# Design review: a minibinder for an acyl-CoA dehydrogenase domain

The target is the N-terminal domain of an acyl-CoA dehydrogenase from Actinomycetes.

Target sequence: MTATIDLAAHRPGDAELRLRDEVRQFLADQRAAGAFRPRSDAWMSAADPAFSRRLGARGWLGMTLPARYGGHDRSPLERFAVVEELLAAGAPVAAHWIADRQMAPAILRNGTEEQRLRYLPGIARGGTDGTSTADGVTRVVTVLNRFGRMADVHSPEHRGPARRPAP

Starting design, a 66-residue minibinder with two helices: HPFEKIKEFFDYNFKMISKLQKLAIKRRQSKNKKEKQKYYIKFRRLLNYLEFIQENGFDFIFFLLD

A model of the two together, with the target as the first chain:
């Protein structure tokens, strides 16, 4: 069996390459300014609301959400590129990760229109800071992060990715 | 028990997000274009899968939002 280059998987277009360069330059600048250190567990342990607001200001949160909800109508490939660069750099994503990557898709798909209009714009801006303790998104992120820090993950390697939580 | 369900969610997500990060790092460190593409495809598939299970299993957040 011959190893083949996957010609059906398009090479990144110039726009995607520019996006990755922009994200990499931003991350290099943040590291040079001492804004963070790369970490292997940053999604749980490295909360930085100012960093998350800067991502939102760049249009790098809520990327695939419709513009009517404060998103940017970007493609999933563009979102994957940004997420990959952030994770590879060990960036401090904990303040927005649950909201942007987990809550926003659930609210978009399964929420009411009132919930979408209420919660999604703030997620896309990276505005999960503690200025509003009554903010439902901030409350959920806080609760889930506390469970993540309290949870002891001794045996998850026996579970397959095919298991789904019951609705 | 609702807390057991939340714990299972975090156990699974912690493991899977750690895998995503490892794949992203492997791609960045690879010098071979074929290997870089391999790791990106694995990253993309895993992230898509996590989004799929979020859409169908993250409903408990709506009780916390309200």
């Amino acid at each position: 069996m011959t190893a083949t280059i996957d010609l059906a998987a398009h090479r990144p277009g110039d726009a995607e390459l520019r996006l990755r360069d922009e994200v990499r330059q931003f991350l290099a600048d943040q590291r040079a300014a001492g804004a963070f250190r790369p970490r292997s567990d940053a999604w749980m342990s490295a909360a930085d609301p100012a960093f998350s607001r800067r991502l939102g200001a760049r249009g790098w949160l809520g990327m695939t959400l419709p513009a009517r909800y404060g998103g940017h109508d970007r493609s999933p490939l563009e979102r994957f590129a940004v997420v990959e660069e952030l994770l590879a750099a060990g960036a401090p994503v904990a303040a927005h990760w649950i909201a942007d990557r987990q809550m926003a898709p659930a609210i978009l798909r399964n929420g009411t229109e009132e919930q979408r209009l209420r919660y999604l714009p703030g997620i896309a801006r990276g505005g999960t800071d503690g200025t509003s303790t009554a903010d439902g998104v901030t409350r959920v992120v806080t609760v889930l992060n506390r469970f993540g820090r309290m949870a002891d993950v001794h045996s998850p390697e026996h579970r397959g990715p095919a298991r789904r939580p019951a609705p | 028990h609702p807390f057991e369900k939340i714990k299972e969610f975090f156990d699974y997500n912690f493991k899977m997000i750690s895998k995503l990060q490892k794949l992203a790092i492997k791609r960045r460190q690879s010098k071979n274009k074929k290997e870089k593409q391999k790791y990106y495809i694995k990253f993309r598939r895993l992230l898509n899968y996590l989004e799929f299970i979020q859409e169908n299993g993250f409903d408990f957040i709506f009780f916390l939002l309200d």

The site is mostly helical. Target W43, F80, V83, L87, W97 and M103 provide nonpolar surface, interspersed with polar Q102, acidic E84 and E85, and basic R79, R101 and R109. Every structure and binding verdict here is computed rather than measured.

## 1. Y49F

Against the running best, initially the starting design, Y49F is predicted to leave binding about unchanged. Neither ring at this second-helix position holds a target contact, so the hydroxyl appears dispensable. The mutation is not kept.

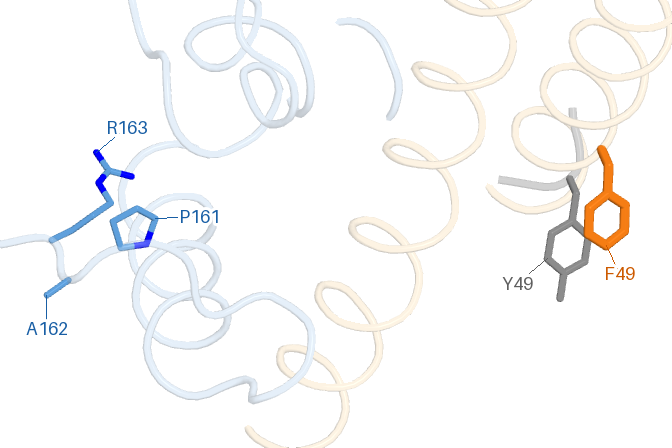
Y49F, with the old side chain gray, the new one orange, and target P161, A162 and R163 blue. The close-ups each come from a single predicted structure, whose polar contacts are dashed; a bond that most other predictions lack is treated as absent in the text.

## 2. F10W/K34T

F10W/K34T likely ties with the running best on binding. On the first helix, tryptophan gives up target F147 but reaches W43, M44 and I98 and hydrogen-bonds to the L144 backbone. Binder position 34 stays off the interface. The wider reach brings no evident benefit, and neither mutation is kept.

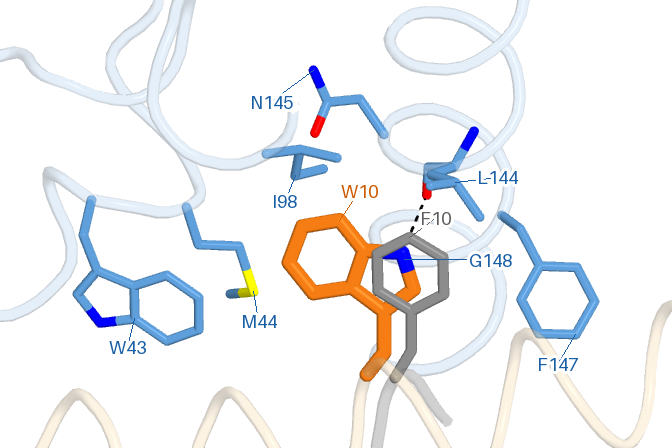
F10W with target W43, M44, I98, L144 and F147.

## 3. E8T/I17R/R44N

For E8T/I17R/R44N, predicted binding is far weaker than that of the running best. Binder R17 still lies against target W43 and W97, plausibly a costly place for a charge. Binder N44 trades target L77 and F80 for L7, position 8 stays free, and the binder shifts. No single mutation can be blamed, and all are dropped.

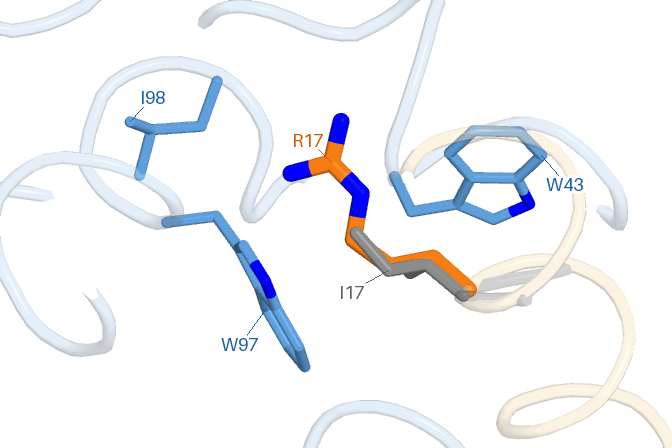
I17R with target W43, W97 and I98, the old binder overlaid on the new pose.

## 4. I61F

Bearing I61F, the binder is predicted to bind more strongly. Near the end of the second helix, isoleucine meets only target M103, whereas phenylalanine spans Q102, M103 and A106. The broader ring probably covers this surface better, although binder F58 cedes Q102 and M103. This mutant becomes the running best.

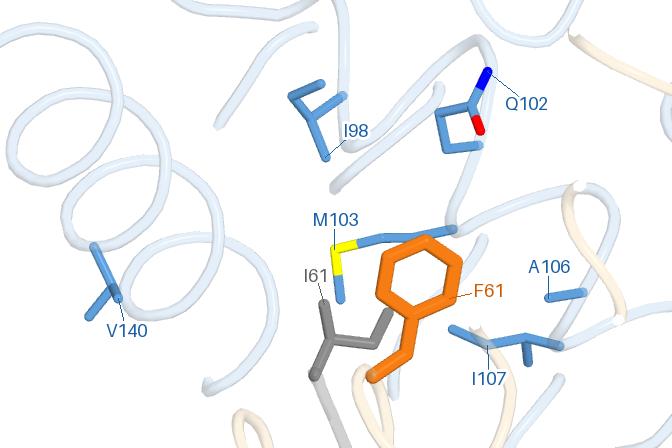
I61F with target Q102, M103 and A106.

## 5. F14K/R44L/Q54S

Against the running best, F14K/R44L/Q54S is predicted to leave binding much the same. Binder K14 retains target W43 and M44 and adds a salt bridge to D152. Binder L44 loses a backbone hydrogen bond but still rests on target L7, L77 and F80, while binder S54 stays against target Q102. Gains and losses may cancel, and nothing is kept.

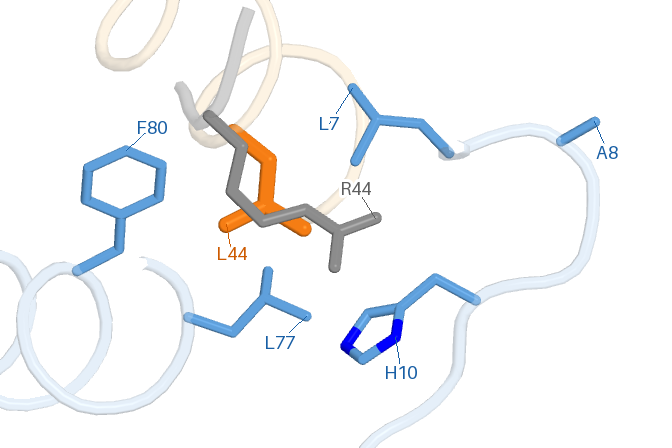
R44L with target L7, H10, L77 and F80.

## 6. F43H

F43H likely loses to the running best on binding. Phenylalanine on the second helix covers target V83, E84 and L87; histidine meets F80 and E84 as the binder moves. The smaller, more polar ring seems ill suited to the aliphatic patch, so phenylalanine stays.

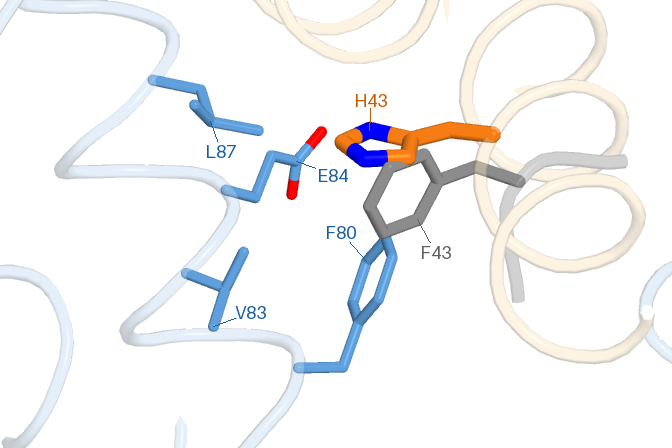
F43H with target F80, V83, E84 and L87.

## 7. L20K/R28I/F58W

For L20K/R28I/F58W, computed binding is far weaker than that of the running best. Beforehand, binder L20 touches target W97, binder R28 pairs with target E85, and binder F58 lies on target A106, N110 and G111. Buried charge, a lost salt bridge or crowding could each hurt, but the mutant cannot be placed reliably. It is dropped.

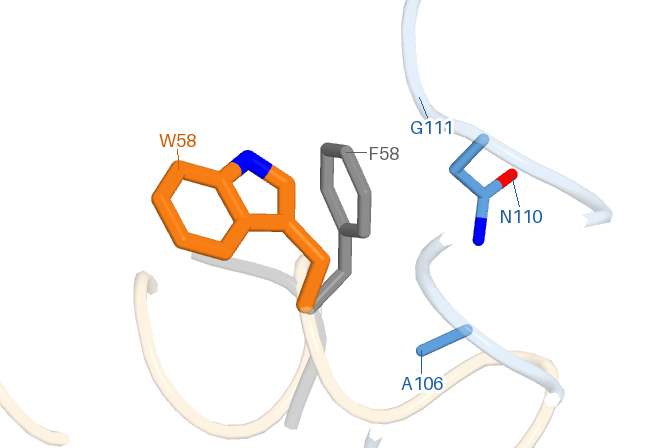
F58W overlaid on the earlier pose, with target A106, N110 and G111.

## 8. R27S

Bearing R27S, the binder is expected to bind far less strongly. This first-helix arginine forms a salt bridge with target E84, which serine only grazes, and the binder shifts. The pairing apparently outweighs any repulsion from nearby target R20, and arginine stays.

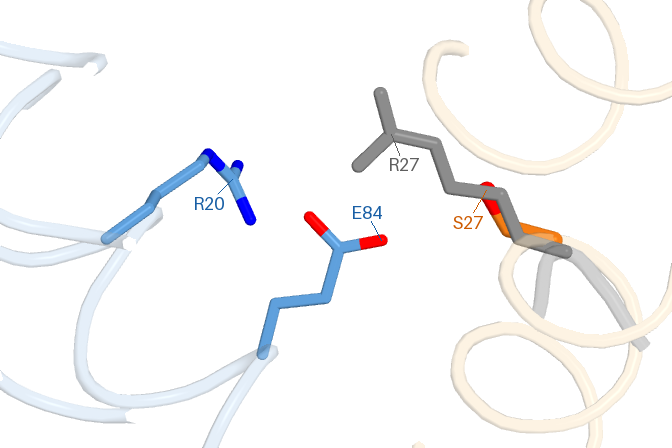
R27S with target R20 and E84.

## 9. S18N/L50N/F61A

Against the running best, S18N/L50N/F61A is predicted to give a far poorer binder. Alanine forfeits the ring's contacts with target Q102, M103 and A106, and the pose changes. Binder positions 18 and 50 only skim the target before and after. Losing the ring is a plausible cause, though not isolated here, and all are discarded.

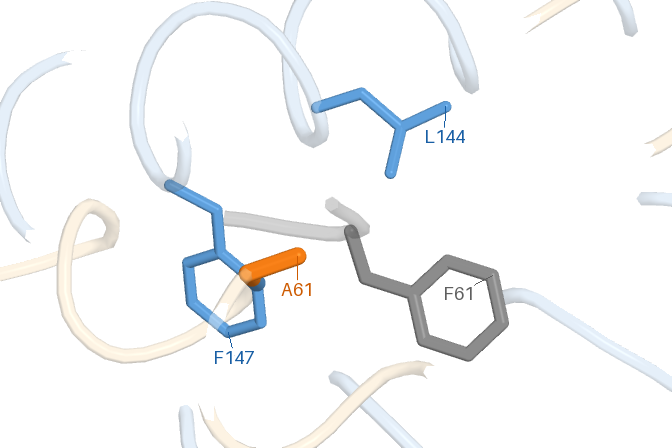
F61A with target L144 and F147, the old binder overlaid on the new pose.

## 10. K7I/L20M

K7I/L20M likely loses heavily to the running best on binding. Binder position 7 has no lasting contact either way, while position 20 moves from target W97 to L87 as the binder repositions. Branched leucine may fit W97 better, but an effect of K7I cannot be excluded. Neither is kept.

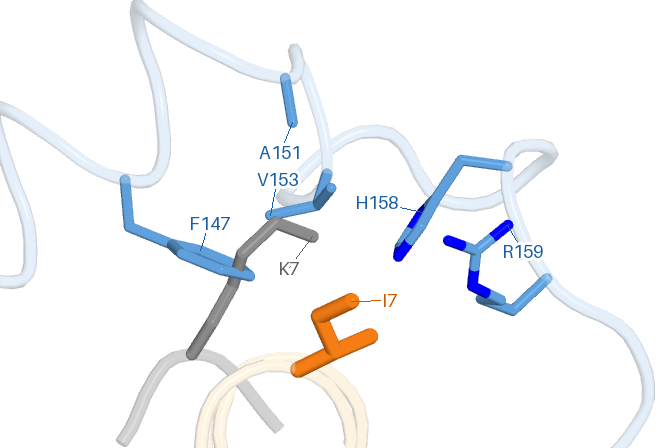
K7I with target F147, A151, V153, H158 and R159.

## 11. D11K/Q54S/F62L

For D11K/Q54S/F62L, predicted binding is stronger than that of the running best. Binder S54 adds a hydrogen bond to target Q102. Binder L62 releases target I107 and only brushes Q115, while binder position 11 stays free. The new bond may help, but Q54S also appears in tied mutant 5, so credit is unresolved. All three carry forward.

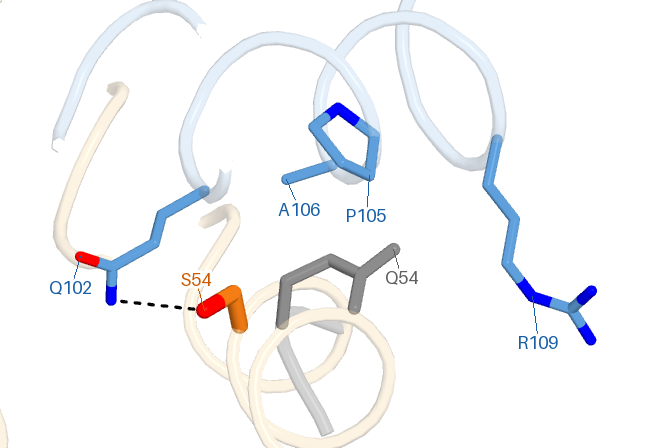
Q54S with target Q102, P105, A106 and R109.

## 12. I6Y

Bearing I6Y, the binder is predicted to bind about as strongly as before. Early in the first helix, isoleucine touches target F147, whereas tyrosine finds no stable partner. That contact seems expendable, or offset by binder F14 reaching target L144 and G148. Isoleucine stays.

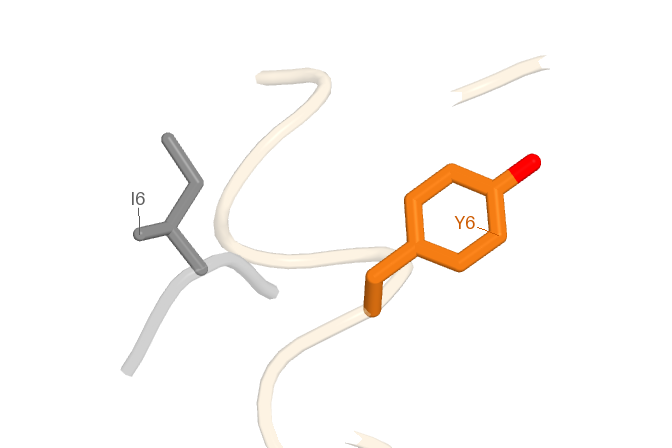
I6Y, the old binder overlaid on the new pose, with no target residue close enough to draw.

## 13. S18P/F43Y

Against the running best, S18P/F43Y is predicted to leave binding about level. Tyrosine loses target L87 but, unlike histidine, retains V83, and it hydrogen-bonds to the F80 and E84 backbones. Proline settles against target W43, though its usual cost within a helix may offset any gain. Neither is kept.

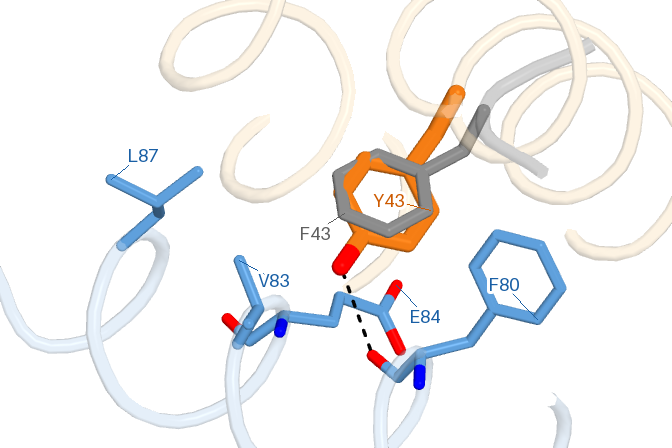
F43Y with target F80, V83, E84 and L87.

## 14. F14L/Q21F/E51D

F14L/Q21F/E51D likely loses to the running best on binding. Binder F21 touches target L87 and G90 but cannot make glutamine's hydrogen bonds to the R39 and L87 backbones. The shorter binder D51 keeps its salt bridges but loses packing against target R101 and P105; binder L14 retains target W43. Either loss could matter, and the mutant is dropped.

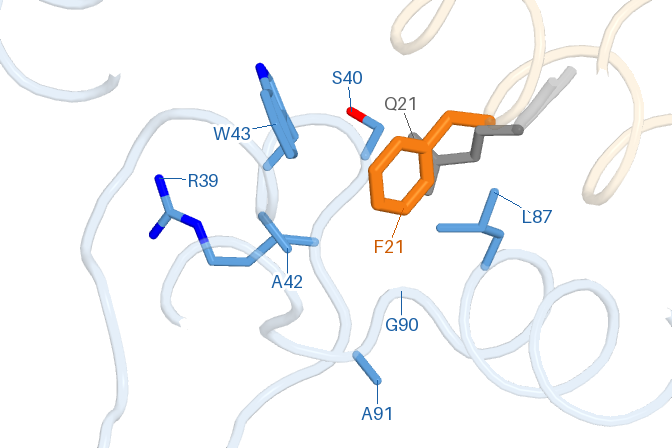
Q21F with target R39, S40, L87 and G90.

## 15. K7V/E55Q/L62S

For K7V/E55Q/L62S, modelled binding is on par with the running best. Binder Q55 replaces a salt bridge to target R109 with a hydrogen bond, suggesting that charge is optional here. Binder V7 just reaches target L144, and binder S62 gives up a faint contact with target Q115. None carries forward.

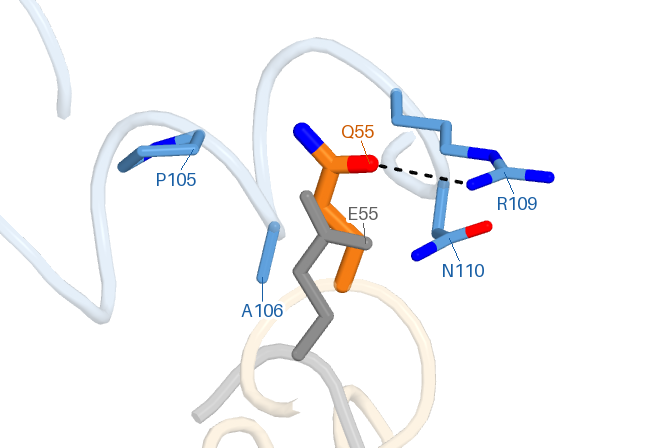
E55Q with target P105, R109 and N110.

## 16. N13S/Y40R

Bearing N13S/Y40R, the binder is predicted to bind more strongly. Serine preserves the hydrogen bond to target Q102. Arginine leaves tyrosine's partners, target R20, F80 and E84, for P12. These local changes do not readily explain the gain. It may arise elsewhere, as binder R27 adds a salt bridge to target E85 and binder Q37 bonds to the target A9 backbone. Both mutations join the running best.

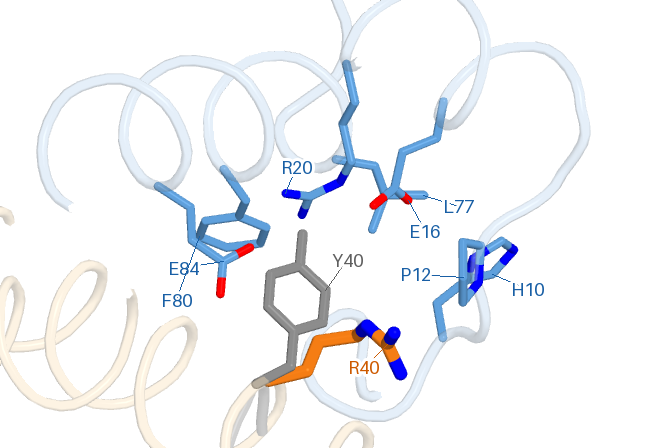
Y40R with target P12, R20, F80 and E84.

## 17. A24K/E51R/L64N

Against the running best, A24K/E51R/L64N is predicted to give a far poorer binder. E51R reverses a charge paired with target R79 and R101, A24K adds bulk where alanine meets target E84 and A88, and L64N removes a nonpolar partner for target M103. No reliable pose emerges, so these explanations remain tentative. The mutant is discarded.

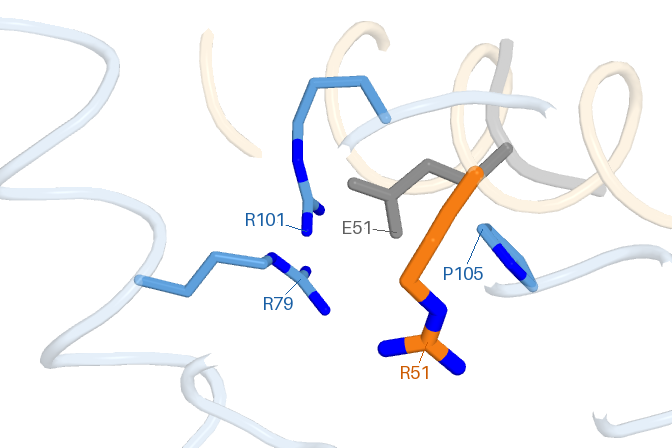
E51R overlaid on the earlier pose, with target R79, R101 and P105.

## 18. R28N/L65S

R28N/L65S likely loses to the running best on binding by a wide margin. Asparagine gives up the salt bridge to target E85, serine loses leucine's packing against target M103 and Y119, and the binder moves. Either anchor may be important, and both original residues stay.

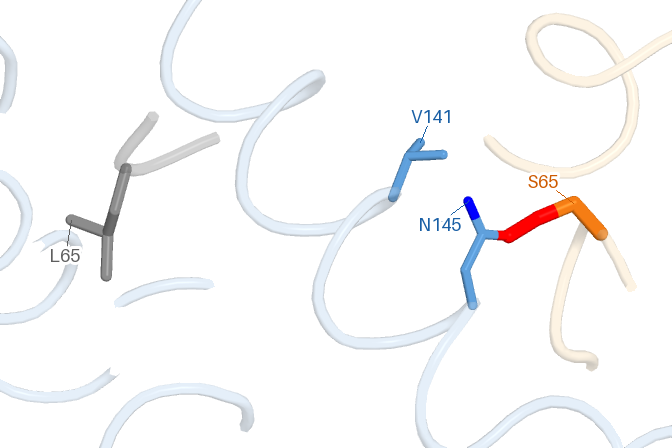
L65S with target V141 and N145, the old binder overlaid on the new pose.

## 19. R44F

For R44F, predicted binding is weaker than that of the running best. Arginine bonds to the backbones of target L7, A8 and H10 and pairs with E16; phenylalanine offers only packing, against I5, L7, L77 and F80. That polar network is less developed when mutant 5 introduces leucine, perhaps explaining the earlier tie. Arginine stays.

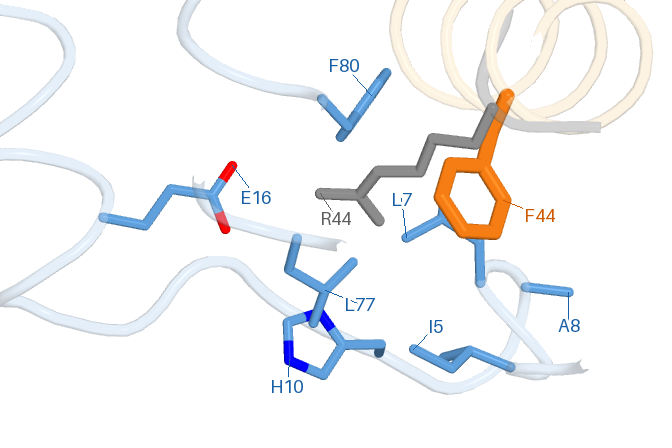
R44F with target L7, A8, H10, E16 and F80.

## The resulting design

The overall best is mutant 16, carrying D11K/N13S/Y40R/Q54S/I61F/F62L. It is predicted to bind far better than the start, with a confidently modelled interface.

Final sequence: HPFEKIKEFFKYSFKMISKLQKLAIKRRQSKNKKEKQKYRIKFRRLLNYLEFISENGFDFFLFLLD

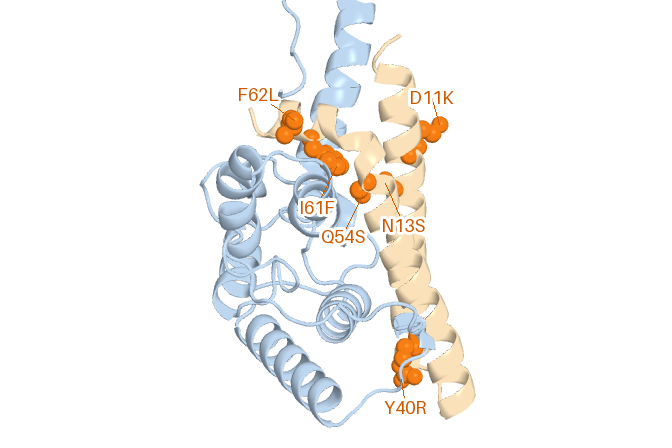
The final complex, with the target pale blue, the binder pale orange and side chains changed from the start as orange spheres.

## What this target wants

The predictions favor complementary charges: binder R27, and probably R28, facing target E84 and E85, and an acid at binder position 51 facing target R79 and R101. They also favor phenylalanine at binder position 61, over target Q102, M103 and A106, and a phenylalanine or perhaps tyrosine at position 43, against target V83. In the final setting, binder R44 is preferred to phenylalanine beside the target's N-terminal segment.

Combined mutants suggest, less firmly, keeping binder I17, L20, L64 and L65 for nonpolar packing, Q21 for backbone hydrogen bonds, and serines at 13 and 54 for target Q102. Binder positions 6, 10, 49, 55 and 62 tolerate the changes tried. The predictions argue against shortening binder R27 to serine or putting histidine at 43, and more tentatively against a positive charge at 17, 20 or 51, or small side chains at 61 and 65.